# Fitting a helical minibinder to RsfS

The binding site on the ribosomal silencing factor RsfS from Salinispira pacifica poses a problem of mixed chemistry. Aromatic and aliphatic side chains on its strands and helices lie among carboxylates, hydroxyls and loop backbone. A binder has to cover the greasy parts while compensating any polar group it cuts off from water.

The structures and binding effects described here are computed estimates, and only experiments could confirm them.

Target sequence: MSENMSEQMNEQEIHREAVKNTARFMDEIKLEDVVTLDFQGKSSITDYYIIATVNSYGQLRGAVKRLHEYFYQQQIDCRGGKKQSEEDNWTLLDCDYFIIHLMTKEARAFYDLEKLWFEAERLETGA

Starting binder: NKIIKELEESYERNQKPLEKTIKKLINEPLSKDDRQNTLRMIATIIEILQIIVELIEKAIKAMQ

Co-folded model of the target and the binder:
Amino acid sequence: MSENMSEQMNEQEIHREAVKNTARFMDEIKLEDVVTLDFQGKSSITDYYIIATVNSYGQLRGAVKRLHEYFYQQQIDCRGGKKQSEEDNWTLLDCDYFIIHLMTKEARAFYDLEKLWFEAERLETGA
Amino acid sequence: NKIIKELEESYERNQKPLEKTIKKLINEPLSKDDRQNTLRMIATIIEILQIIVELIEKAIKAMQ
Repeated sequence: MSENMSEQMNEQEIHREAVKNTARFMDEIKLEDVVTLDFQGKSSITDYYIIATVNSYGQLRGAVKRLHEYFYQQQIDCRGGKKQSEEDNWTLLDCDYFIIHLMTKEARAFYDLEKLWFEAERLETGA
Repeated sequence: NKIIKELEESYERNQKPLEKTIKKLINEPLSKDDRQNTLRMIATIIEILQIIVELIEKAIKAMQ
């Protein structure tokens, strides 16, 4: 292998697979409406978001615990979510090249990030 | 015009949680981890605002 493009593609593939596997795990532990946004290098803060709905404080606490255990097993660095309260409607886990947003249904509808991103992506491609 | 108005309302809607989150960063005694998490939330809201501005700009171009 003699090209830097091949090495960079392998890292991007590893990141993409890690994000896909994380989203699958989040669906398996019953987080609702798991959605992945791929910024395609256009965000200055991360490469992916994974957005999911939590329906109770108990589900939020359990999900954060299981996600940190999962990331430890997968050797993924991830920070945040350690101090939750019942009033929190938005919990953020920062895994460097991707960010997980755990939101109540109301918070998710308020920010509406996935619709805004799909609209921006559609206009950018000229479709 | 309708699309631009909806985008302006979305932009305005996001000002309140941005202000609240910034005030949390300034006024509350946050741990190092909580401060970093709060900064990430601010960054996320700012990215939402940037997407809205991009959509407004493209809508204006479409109107000429």

The binder has 64 residues and meets the target with two helices. Each trial alters the parent, meaning the best design so far, and is judged against it. Target residues are always labelled as such; all others belong to the binder.

## Helix 2, from the target's sheet to its helical edge

Trial 1 combines D34→N and R40→Q. D34 only grazes target K83, whereas R40 forms a salt bridge with target D94, lies against target L92 and hydrogen-bonds to the backbone of target I45. The calculation strongly disfavors the pair, and no reliable binding pose emerges. Glutamine lacks arginine's charge and reach, so losing the salt bridge is a plausible cause, though D34→N may contribute.

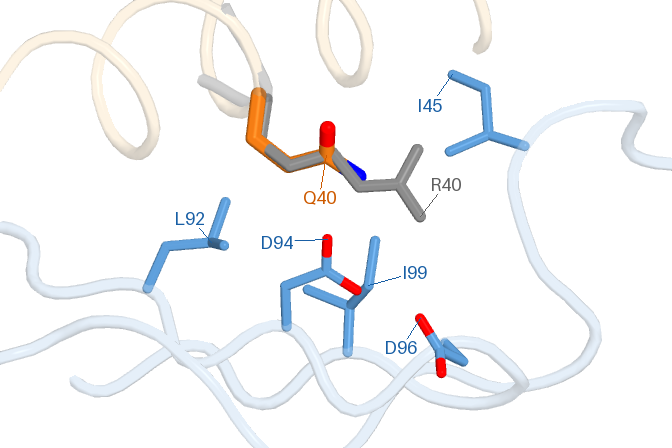
R40→Q beside target I45, L92, D94, D96 and I99, with the old side chain gray, the new one orange and target residues blue. Dashes in these pictures mark polar contacts in a single prediction; some don't hold up in repeat predictions, and the text doesn't count them.

Trial 2 shortens two hydrophobic side chains with I45→V and L55→V. I45 rests on target W90, and L55 on target E119, A120 and L123. The modelled interface deteriorates. V45 hardly reaches the tryptophan and V55 loses target E119, although I51 and K58 pick up contacts nearby. Thinner packing probably explains the result, and valine's weak preference for helices may add to it.

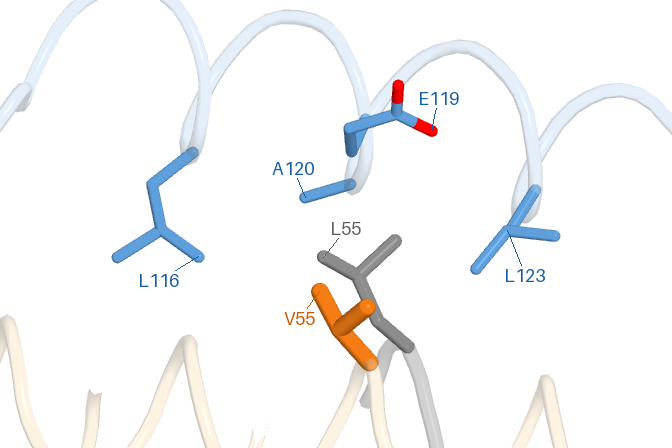
L55→V near target L116, E119, A120 and L123.

In trial 3, R13→A accompanies R40→F. R13, on helix 1, lies against target F110 and hydrogen-bonds to its backbone, while R40 holds the salt bridge to target D94. This variant is heavily disfavored by the calculation and cannot be placed with confidence. Neither new side chain can donate a hydrogen bond or carry a charge, so either could be responsible.

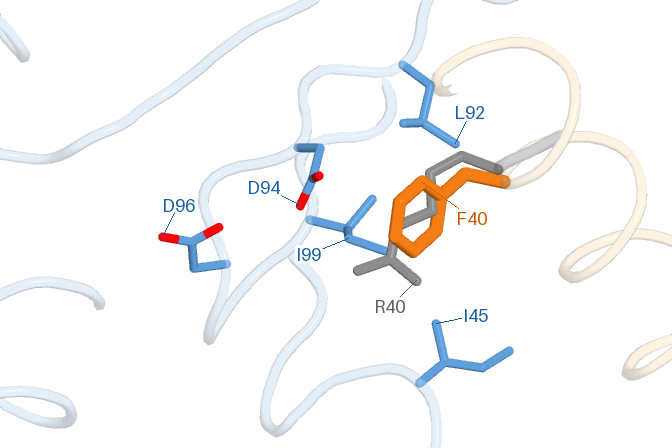
R40→F with target I45, L92, D94, D96 and I99.

Trial 4 introduces P17→R and L55→Y. P17 sits against target F110 and Y111, and L55 against target E119, A120 and L123. The calculation disfavors the combination. R17 does reach target W90 and hydrogen-bonds to its backbone and to target N89. But Y55 finds no stable contact, T44 and I45 leave target W90, and E47 loses its hydrogen bond to target Y49. The new polar contacts apparently fail to make up for a less well seated helix 2.

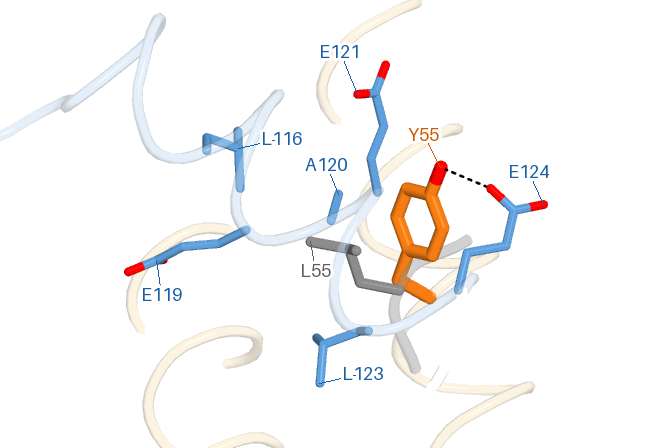
L55→Y near target L116, E119, A120, E121, L123 and E124.

Trial 5 makes one substitution, T44→M, at a residue nestled against target Y49, W90 and H101. The modelled interface deteriorates sharply, leaving no dependable pose. The likely reason is space: threonine is compact, and a long methionine among these rings could hold the helix off the sheet.

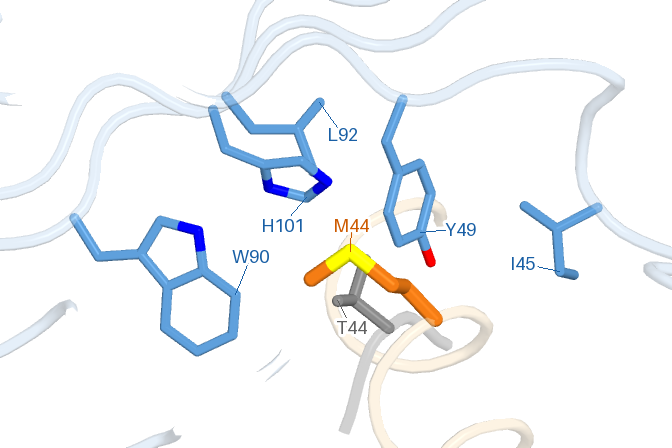
T44→M among target I45, Y49, W90, L92 and H101.

## The rim of the interface

Trial 6 tests S10→T, where the serine just brushes target L116. The calculation rates the two designs about equally. Threonine makes the same glancing contact, so its extra methyl seems neither to fill nor to crowd anything.

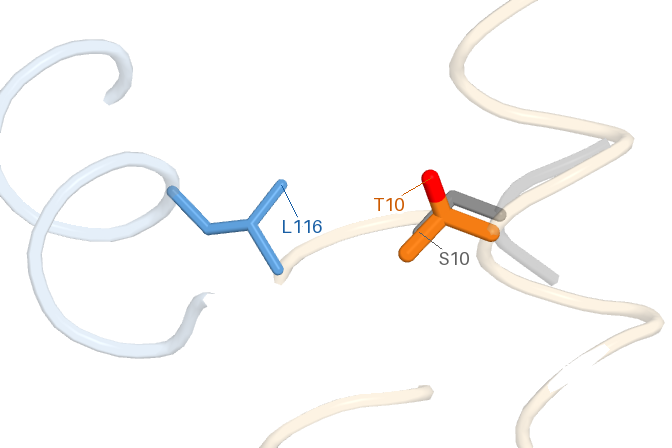
S10→T next to target L116.

Trial 7 reverses a charge with D33→R, at an aspartate that only skims target K82. The calculation strongly disfavors it and yields no trustworthy pose. Repulsion is a reasonable guess, since this target loop carries R79, K82 and K83, but so faint an original contact hardly accounts for the size of the effect.

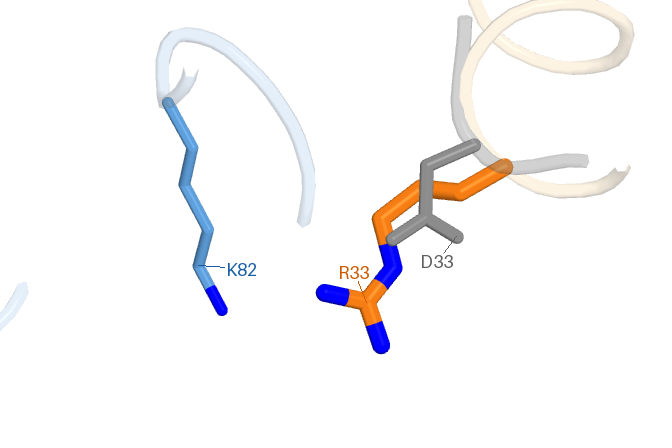
D33→R next to target K82.

Trial 8 is L7→A, at a leucine in marginal contact with target L116. The modelled interface deteriorates severely, and the binder has no well-defined placement. Target contacts do not explain this. L7 may help hold the binder's own helices together, a job alanine would do poorly.

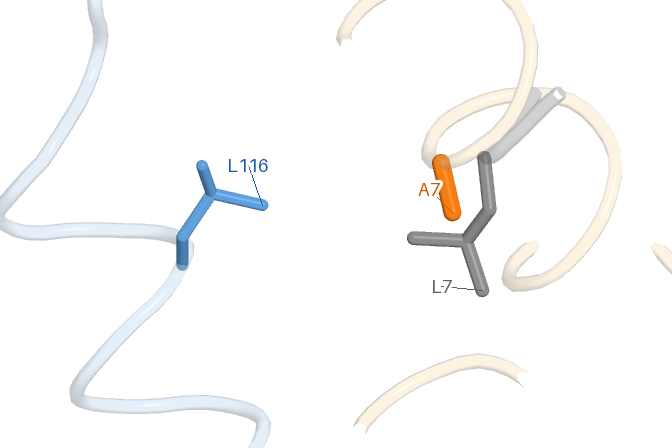
L7→A next to target L116.

## Around the target's aromatic patch

Trial 9 pairs R13→T with I48→W. R13 engages the ring and backbone of target F110, and I48 fits against target Y111 and L113. The pair is strongly disfavored by the calculation, with no convincing pose. Threonine may be too short to replace the arginine, and tryptophan too large for the isoleucine's space; the trial cannot separate these effects.

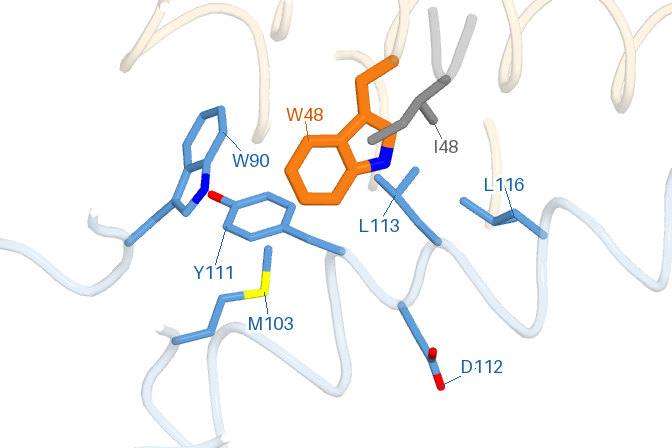
I48→W amid target W90, M103, Y111, D112, L113 and L116.

Trial 10 makes the substitution N14→Y, where asparagine scarcely meets target Y111. The modelled interface improves greatly, and this design becomes the parent. Y14 packs against target W90, Y111 and L113 and hydrogen-bonds to the backbone of target Y111. Tyrosine seems well matched here, with a ring to cover exposed hydrophobic surface and a hydroxyl able to satisfy the backbone beside it. Elsewhere, R40 adds a hydrogen bond to the backbone of target D96, while R13 loses its bond to target F110 and T44 slips off target W90.

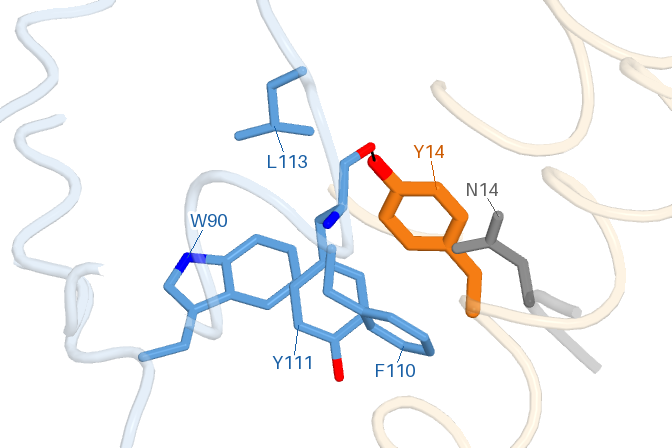
N14→Y with target W90, F110, Y111 and L113.

Trial 11 tries P17→Q on the new parent, whose proline touches target Y111. The modelled interface is essentially no better or worse, so proline stays. Q17 reaches target W90 and hydrogen-bonds to target Y111, and R13 recovers its backbone bond, but Q36 and N37 lose hold of target R79. The gains and losses may simply cancel.

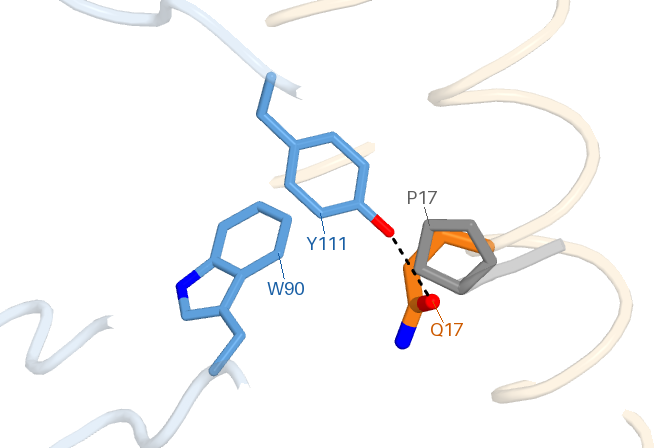
Q17 from the P17→Q substitution beside target W90 and Y111.

Trial 12 brings together D33→P and I45→E. In this parent, D33 lies against target R79 and I45 lightly touches target W90. The calculation disfavors the variant by a wide margin. Neither new residue keeps a lasting target contact, and Q36 and N37 also part from target R79. Proline removes a negative charge near a basic loop, while glutamate puts one beside a hydrophobic patch, and either could be costly.

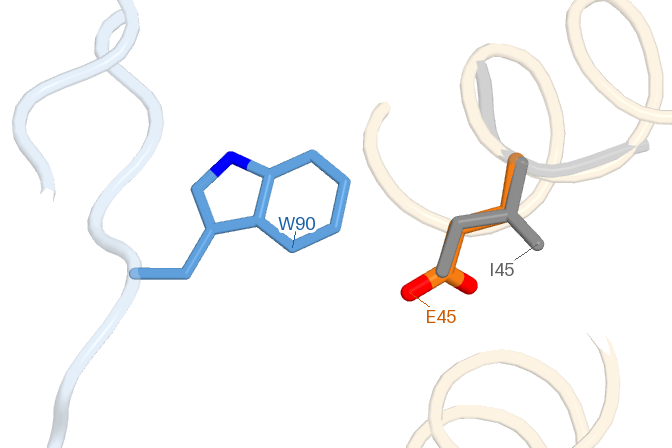
I45→E next to target W90.

Trial 13 combines Y14→R and A43→F. Y14 covers target W90, Y111 and L113, while A43 has only slight contact with target I45. The modelled interface deteriorates drastically, and no pose is reliable. A flexible, charged arginine is probably a poor substitute for the ring, though phenylalanine could also crowd the target loop.

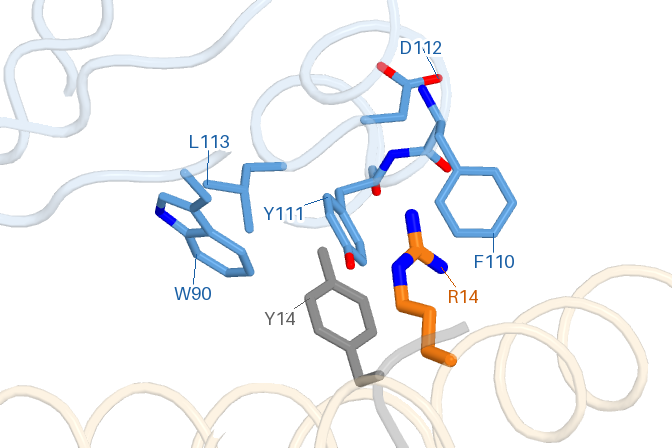
Y14→R, laid onto the parent's pose, with target W90, F110, Y111, D112 and L113.

## The strand face and its aromatic neighbors

Trial 14 makes R40→N alone. The arginine now pairs with target D94, lies along target L92 and I99, and hydrogen-bonds to the backbone of target I45 and D96. The substitution is strongly disfavored by the calculation. N40 still touches and hydrogen-bonds to target D94, but the salt bridge, backbone bonds and hydrophobic contacts are gone. With position 40 isolated, the inference is firmer: a short neutral donor cannot replace arginine's combination of length and charge.

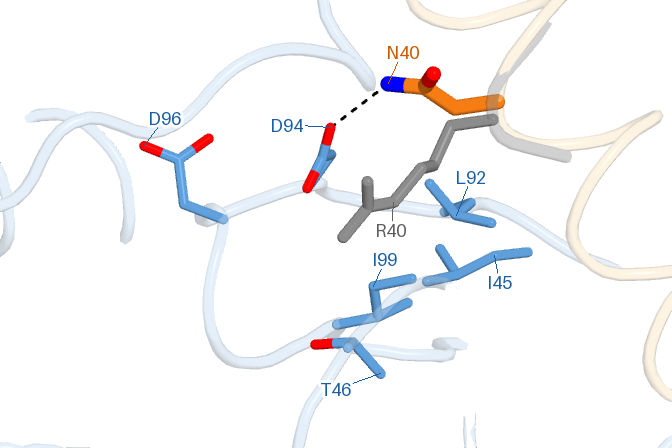
R40→N with target I45, T46, L92, D94, D96 and I99.

Trial 15 substitutes Y14→H and I52→M. The tyrosine spans the aromatic patch and bonds to the backbone of target Y111, and I52 rests on target L116. Here the modelled interface deteriorates markedly, with no credible placement. Histidine is smaller and more polar than tyrosine and may neither cover the patch nor reach the backbone, but the methionine's share is unknown.

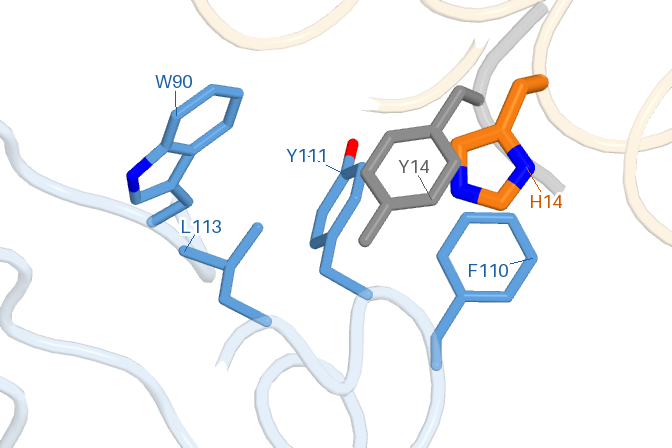
Y14→H with target W90, F110, Y111 and L113.

Trial 16 joins P17→L to M41→F. P17 contacts target Y111, and M41 lies over target W90 and L92. The calculation favors this design, and both substitutions pass into the parent. L17 touches target W90 as well as Y111, F41 keeps the methionine's partners, and R13 regains its backbone bond to target F110. Contacts with target R79 and E47's hydrogen bond to target S44 are lost. Leucine may steady helix 1, and a rigid ring may pack better against the tryptophan, but neither can be credited alone.

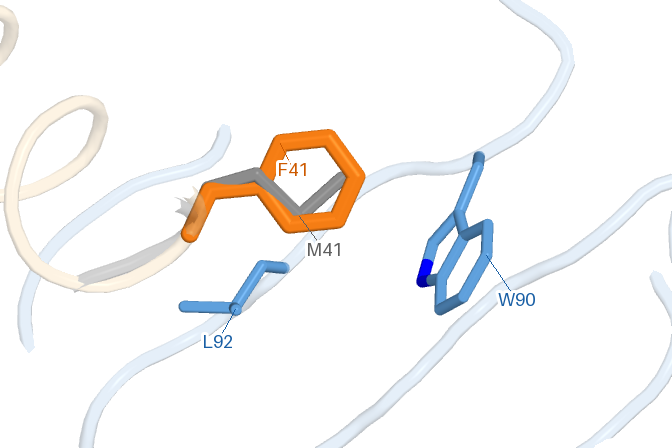
M41→F over target W90 and L92.

Trial 17 pairs L30→V with R40→Y. L30, in the binder's loop, is barely within reach of target K83, while R40 maintains its network around target D94. The modelled interface deteriorates. V30 has no persistent contact, and Y40 merely leans on target D94, with no salt bridge or backbone bonds. N37 also loses its hydrogen bond to the backbone of target L92. Bulk and a hydroxyl seem insufficient in place of arginine, although V30 may share the cost.

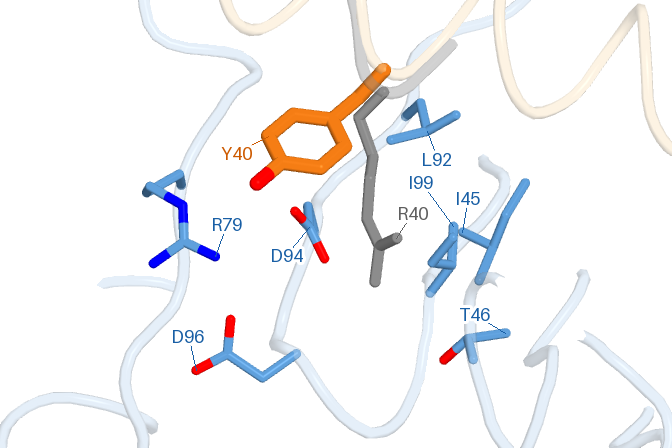
R40→Y with target I45, T46, R79, L92, D94, D96 and I99.

## The two ends of helix 2

Trial 18 makes I52→Y and K58→T, at residues resting on target L116 and L123, respectively. The pair is disfavored by the calculation. Both new residues keep those partners, and I48 and I51 gain contacts, but Y14 loses touch with target L116. The contacts offer no clear explanation; the larger ring may disturb its neighbors, or threonine may weaken the helix.

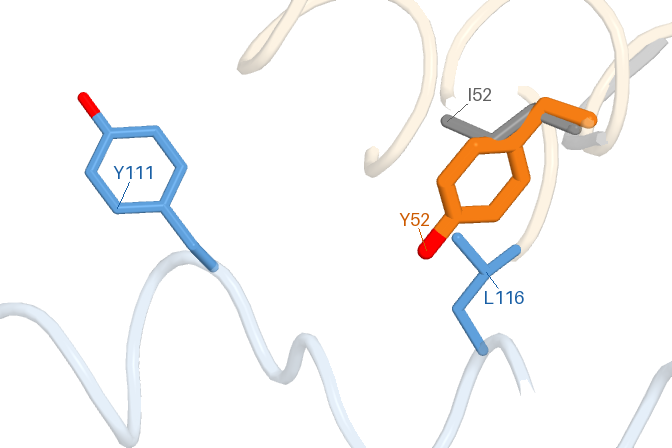
I52→Y beside target Y111 and L116.

Trial 19 combines D34→E and K58→A. D34 only brushes target K82 and K83, and K58 lies against target L123. The modelled interface improves, and both substitutions are kept. E34 now packs against target K83 and A58 retains target L123, while N37 loses contact with target G80. Glutamate's extra reach may suit the basic loop, and alanine keeps the nonpolar contact while favoring a helix. Their separate contributions remain unresolved.

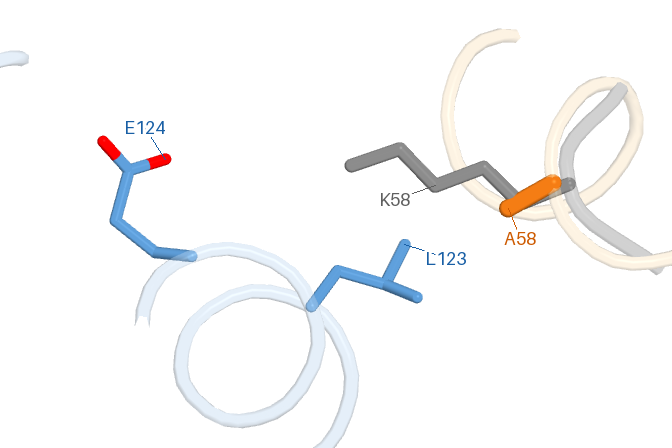
K58→A beside target L123 and E124.

## What the RsfS surface asks of a binder

The best design overall comes from trial 19 and carries N14→Y, P17→L, D34→E, M41→F and K58→A. The calculation favors it strongly over the start and predicts its interface with confidence.

Final binder: NKIIKELEESYERYQKLLEKTIKKLINEPLSKDERQNTLRFIATIIEILQIIVELIEAAIKAMQ

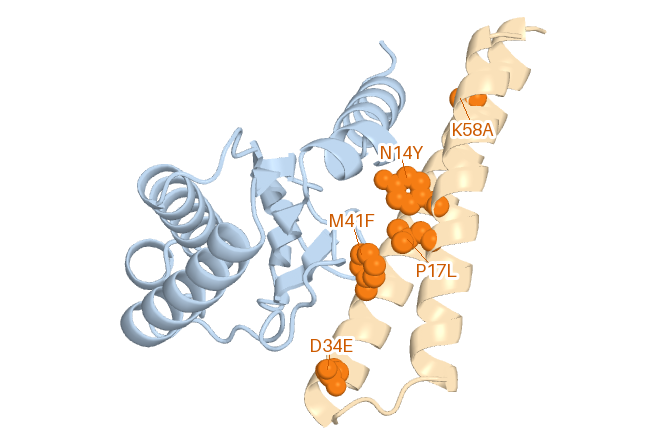
The final complex, with the target pale blue, the binder pale orange and side chains that differ from the start shown as orange spheres.

The predictions favor tyrosine at position 14, covering target W90 and Y111 and bonding to the adjacent backbone, and arginine at 40, pairing with target D94 while reaching the neighboring loops. They also favor a compact residue at 44. Each of these preferences rests on a single-substitution trial.

Paired trials give more tentative support to leucine at 17 and phenylalanine at 41 around target W90, aliphatic side chains at 45, 48, 52 and 55 along the hydrophobic face, and arginine at 13 against target F110. At the ends of helix 2, the favored design keeps acids at 33 and 34 near the basic loop and alanine at 58. E47 meets target S43, and N37 bonds to the backbone of target L92, but neither is varied.

The predictions argue against a neutral residue at 40, a long side chain at 44, a positive charge at 33 and trimming L7, even though it scarcely meets the target. Less certainly, they discourage large aromatics at 48, 52 and 55 and a carboxylate at 45.